A protein surface that mixes nonpolar side chains with charged ones poses an awkward chemical problem, since a binder must cover the former while replacing any water it strips from the latter. The site considered here, on a MaoC family dehydratase from Chryseobacterium flavum, was such a surface, formed largely of strands and loops. All structures and binding effects described below were computed, and none was measured.

The target sequence was: MIIINNFMEYKSLEGQMVGSSNWHIIDQKQINRFAETTLDDQWIHTNEERAKKESPYRSTIAHGYLTLSLIPYLWKQIAEVRNISMEVNYGIENFRFGQPVKANDKVRLEATIKSVQNLKGTVKVMVGAKLMIKDQVKSAYTGDVVFLYHFS

The starting minibinder, of 74 residues, was: RTRYVNGFRINGDVSEAAVQEDAKNFNPEDGYTLEEDLETARRLRRAMRDDPEAFLRLVEEVEEEIARRRRARQ

The binder's second strand lay along target residues S85 to N89, while its helices met the target's L119 to K124 segment and the nearby L148 and H150. A script chose the changes, and each mutant was built on, and compared with, the best design so far, termed the incumbent.

The first mutant carried N25->D in helix 1 and L44->K in helix 2, and its predicted binding was essentially unchanged. D25 rested on target F7 as the asparagine had. K44 traded the leucine's packing against target K120 for hydrogen bonds to the backbone of L119 and K120. Elsewhere, binder E21 gained contact with target S152 and binder M48 left target M86. Gains and losses may have cancelled, and the starting design was retained.

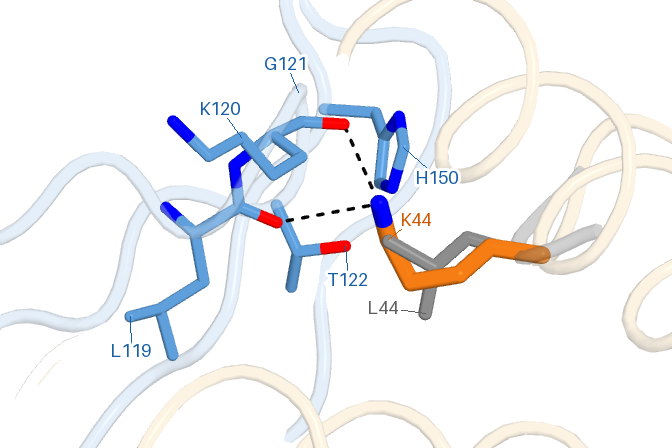
L44->K beside target L119, K120, G121, T122 and H150, with the old side chain in gray, the new in orange and target residues in blue. Each close-up shows one of several predicted models, with close polar atoms joined by dashes; the text follows the consensus of the predictions, so the two can differ.

The R1->M, E21->N mutant showed improved binding in the prediction and became the incumbent. Neither residue at position 1 made lasting contact with the target. In helix 1, E21 had only grazed target S152, whereas N21 hydrogen-bonded to its backbone, as a short, neutral amide is well equipped to do. Binder N25 also gained a backbone hydrogen bond to target N118, and binder F55 reached target T122 and H150. Position 21 was the likelier cause, although it was not tested alone.

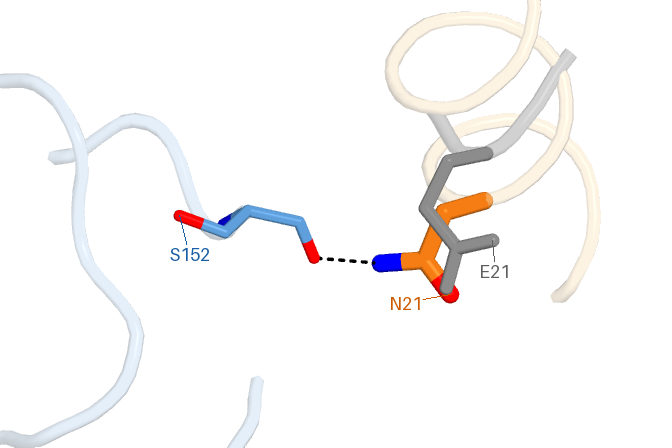
E21->N beside target S152.

Given F8->H, N25->Q and D30->M, the model expected diminished binding, and the incumbent stood. F8, in strand 2, had covered target E87, V88 and N89, but the histidine merely brushed E87. Q25 lost the contacts with target F7 and N118, and uncharged M30 could not keep the loop's salt bridge to target K120. Binder N21 and L44 also let go of their partners, so the losses were too widespread to assign to one change.

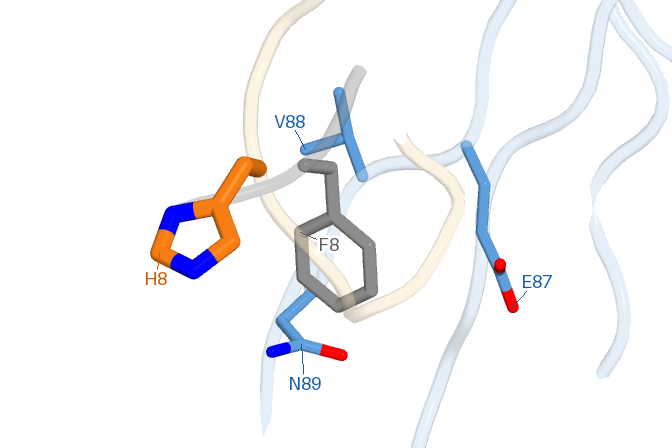
F8->H beside target E87, V88 and N89.

With F8->L, L44->I and V59->A, predicted binding deteriorated, and the changes were discarded. L8 touched only target V88, while I44 preserved the packing on target K120. In helix 3, V59 had lain against target Y90 and L148, whereas the alanine scarcely reached L119, plausibly leaving a nonpolar gap. Binder R45 also lost a hydrogen bond to the backbone of target F151, and binder F55 withdrew from target H150.

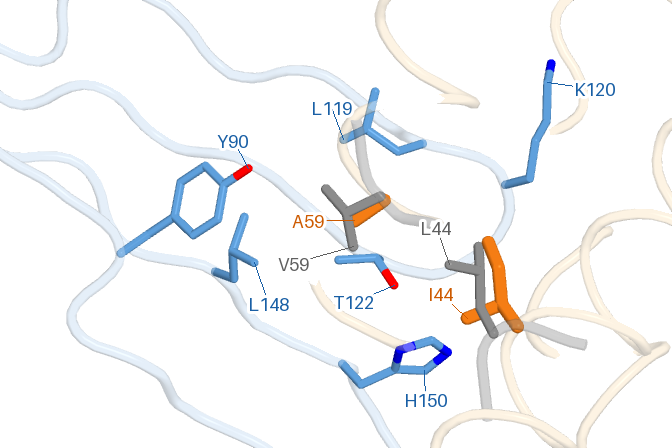
L44->I and V59->A among target Y90, L119, K120, T122, L148 and H150.

The combination N6->F, R9->L and E63->V was predicted to worsen binding greatly and was not kept. Binder position 6, in a loop, was marginal before and after, and L9 in strand 2 actually gained packing on target M86. The evident loss was in helix 3, where E63 had lain across target L119 and K124 and formed a salt bridge with the lysine. Valine kept only the L119 contact, suggesting that the glutamate's reach and charge mattered.

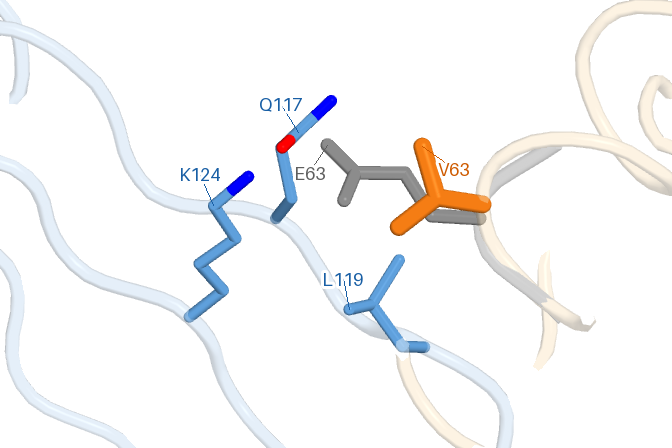
E63->V beside target Q117, L119 and K124.

With N25->Y, D37->S and T40->A, the modelled association improved, and this mutant became the incumbent. Y25 extended the asparagine's contact with target F7 to M8, offering a broad ring to these nonpolar helical residues. In helix 2, S37 replaced a salt bridge to target K120 with a hydrogen bond and close packing, while A40 touched that lysine as the threonine had. Credit could not be apportioned, but this particular salt bridge was evidently dispensable.

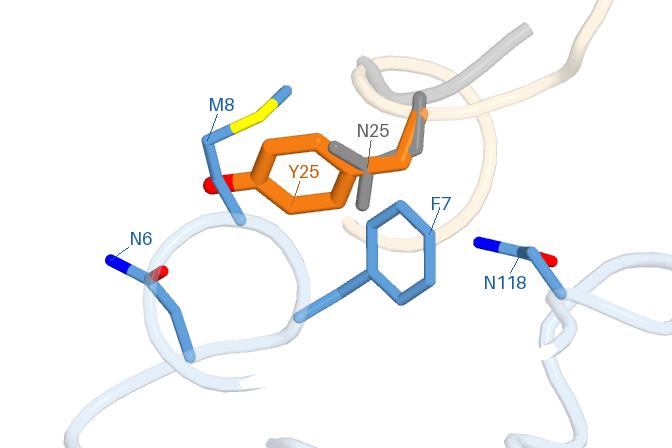
N25->Y beside target N6, F7, M8 and N118.

For the R9->I, F26->Y, D30->N mutant, predicted binding was severely impaired, and the incumbent remained. In this incumbent R9 made a backbone-to-backbone hydrogen bond with target E87, which vanished with isoleucine. Around target K120, Y26 lost the phenylalanine's packing, and N30, similar in shape to aspartate but neutral, lost the salt bridge and only skimmed target N118. Binder S37 also parted from K120, suggesting that the residues surrounding this lysine depended on one another.

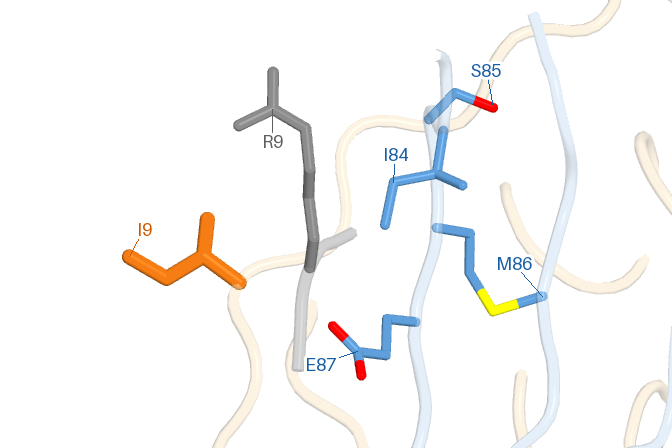
R9->I beside target I84, S85, M86 and E87.

The Y25->M, M48->R, E63->I mutant showed sharply reduced binding in the model and was set aside. It could not be placed reliably on the target, so only the former contacts offered clues. The changes removed the ring lying on target F7 and M8, put a charge where M48 of helix 2 had covered target M86 and H150, and again deleted the partner of target K124. Any of these could have contributed.

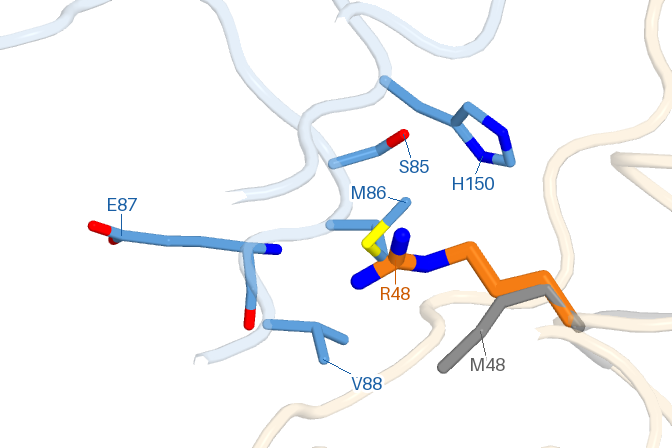
M48->R overlaid on the incumbent's pose, with target S85, M86, E87, V88 and H150.

Given D22->L, Y25->I and F55->Y, the model expected far weaker binding, leaving the incumbent in place. The mutant's position on the target was again uncertain. D22 in helix 1 had sat against target G121, Y25 against F7 and M8, and F55 in helix 3 among M86, T122, L148 and H150. A branched nonpolar residue beside the glycine, the loss of a ring and a hydroxyl in an enclosed space were all plausible liabilities.

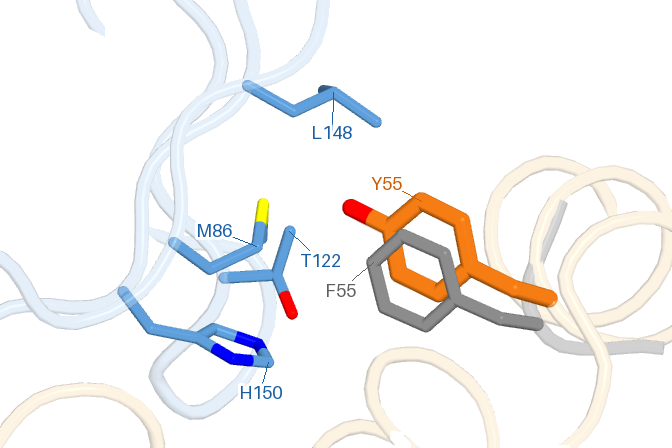
F55->Y overlaid on the incumbent's pose, with target M86, T122, L148 and H150.

Under N6->H, D22->L and L44->I, predicted binding deteriorated steeply, and this mutant too was dropped. No dependable arrangement of the complex emerged. Binder N6 had made no stable contact, and isoleucine at 44 had earlier preserved the packing on target K120. Suspicion therefore fell on L22, shared with the preceding mutant and perhaps ill suited to the polar backbone at target G121, though it was never isolated.

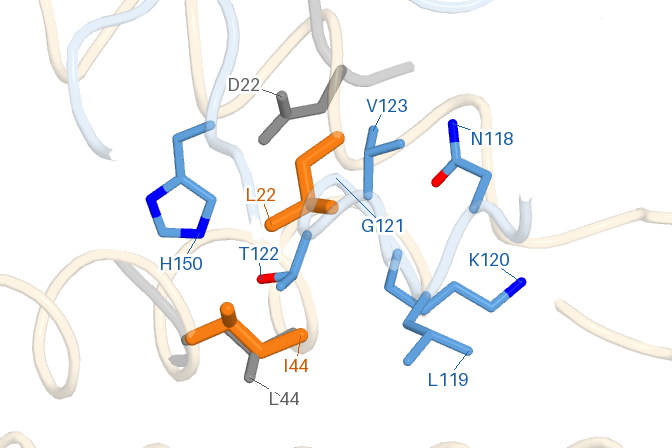
D22->L and L44->I overlaid on the incumbent's pose, with target N118 to V123 and H150.

The changes Y25->F, F55->Y and L56->F tended to worsen computed binding and were not adopted. F25 still covered target F7 and M8, and F56 in helix 3 widened the leucine's contact with target Y90 to include V88 and L148. Y55, however, hydrogen-bonded to target T122 and retained packing only on M86, while binder R45 lost its bond to target F151. The new polar interaction apparently did not repay the lost nonpolar fit.

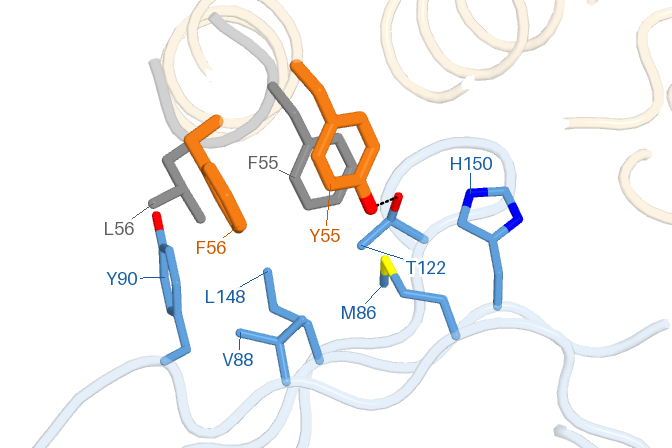
F55->Y and L56->F among target M86, V88, Y90, T122, L148 and H150.

With N21->H, A41->W and M48->Y, the predicted association deteriorated badly, and the incumbent was kept. The model settled on no trustworthy complex. N21 had bonded to the backbone of target S152, A41 in helix 2 had lain at the fringe of target K120, and M48 had covered target M86 and H150. Each replacement introduced a bulkier, rigid ring, so crowding was a reasonable but unconfirmed explanation.

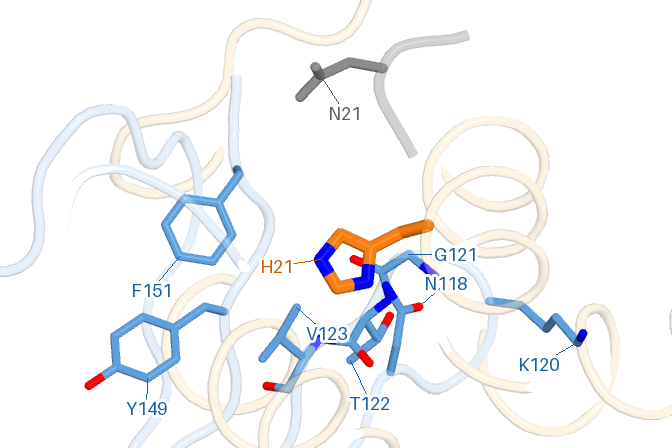
N21->H overlaid on the incumbent's pose, with target N118, K120 to V123, Y149 and F151.

The Y32->L, L44->N, F55->Y mutant was predicted to be heavily impaired in binding and was rejected. L32, in a loop, still touched target K120, but N44 exchanged packing on that lysine for hydrogen bonds to the backbone of L119 and K120, and binder I66 lost it too. Y55 hydrogen-bonded to target T122 and H150 but left L148. Since K44 had made a similar exchange without net cost, the recurring Y55 was the more consistent suspect.

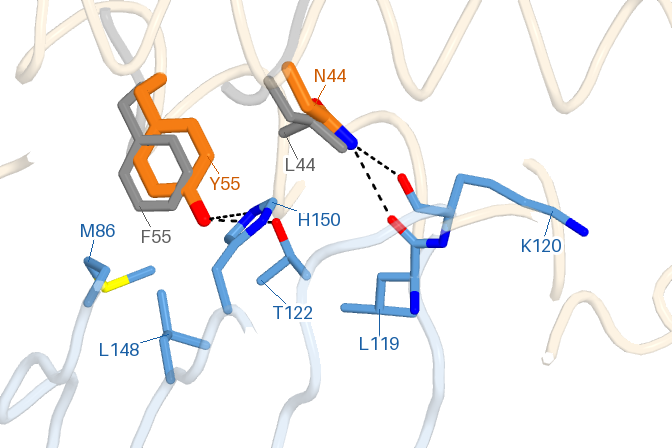
F55->Y and L44->N among target M86, L119, K120, T122, L148 and H150.

The S37->N, F55->S, E63->T mutant showed much reduced computed binding and went no further. N37 reproduced the serine's contacts with target K120. S55, in contrast, retained none of the phenylalanine's contacts, and T63 lost target K124 and hardly met L119. Binder V62 also came away from target L119 and K120, as though helix 3 had loosened once both side chains were shortened.

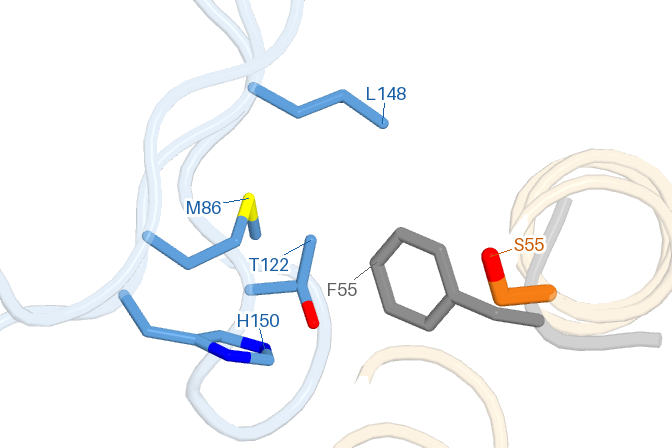
F55->S beside target M86, T122, L148 and H150.

Given F8->A, N27->D and L56->F, the model expected improved binding, and the mutant became the incumbent. F8 by then lay only on target V88, a contact that alanine preserved, and loop position 27 remained peripheral to target K120. F56 again spread across target V88, Y90 and L148, this time beside an intact F55. Fuller coverage of that nonpolar patch was the likeliest benefit, although the companion changes may have helped.

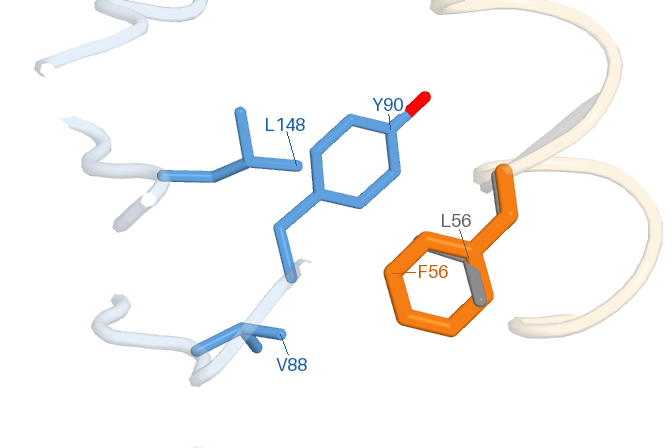
L56->F beside target V88, Y90 and L148.

After D22->E and F56->V, predicted binding declined, and the incumbent was retained. E22 stayed against target G121, although binder Y25 lost a backbone hydrogen bond to target N118 that it made in the incumbent. V56 left target V88 and L148 and only just reached Y90, supporting the inference that a large side chain suited this position.

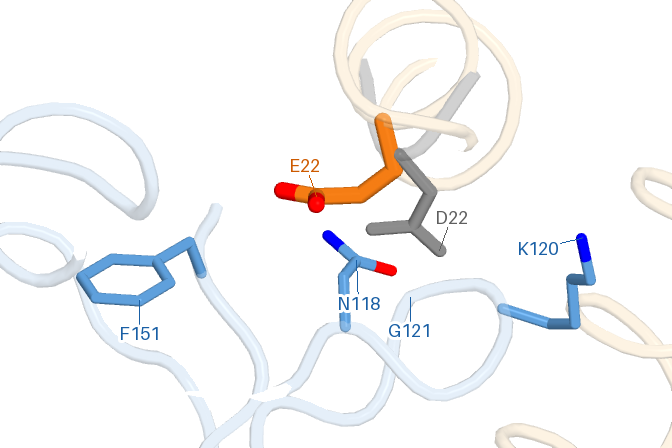
D22->E beside target N118, K120, G121 and F151.

The best design overall thus carried R1->M, F8->A, E21->N, N25->Y, N27->D, D37->S, T40->A and L56->F. It was predicted to bind far better than the starting design, with a confidently modelled interface.

Its sequence was: MTRYVNGARINGDVSEAAVQNDAKYFDPEDGYTLEESLEAARRLRRAMRDDPEAFFRLVEEVEEEIARRRRARQ

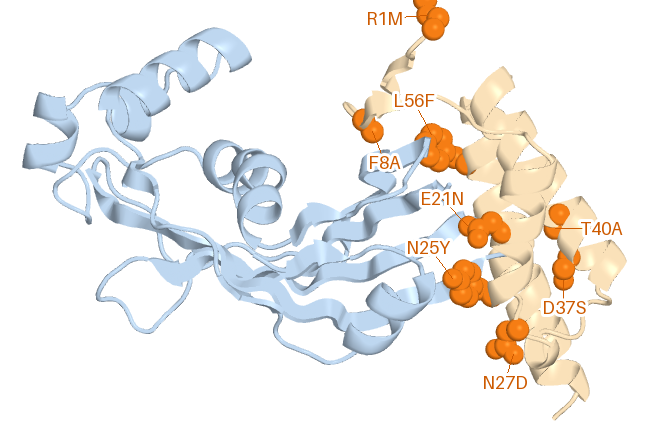
The final complex, with the target in pale blue, the binder in pale orange and side chains differing from the start as orange spheres.

Taken together, the predictions favored nonpolar coverage of the target's strands, with binder F55 among M86, T122, L148 and H150, binder F56 across V88, Y90 and L148, and binder I10, M48 and V59 alongside. Binder position 8 needed no more than alanine. Target K120 was best enclosed by binder F26, Y32, A40 and L44, with D30 supplying the countercharge and S37 a hydrogen bond, while binder V62 and I66 covered it together with target L119. At the margins, the model favored glutamate at 63 for target K124, an aromatic ring at 25 for target F7 and M8, aspartate at 22 against target G121, and backbone-directed hydrogen bonds from N11, N21 and R45 to target S85, S152 and F151, respectively. Although every change was tested in combination, the predictions argued against a hydroxyl-bearing residue at 55, small side chains at 56 or 59, leucine at 22, a charged or aromatic residue at 48, and loss of the negative charge at 30 or 63.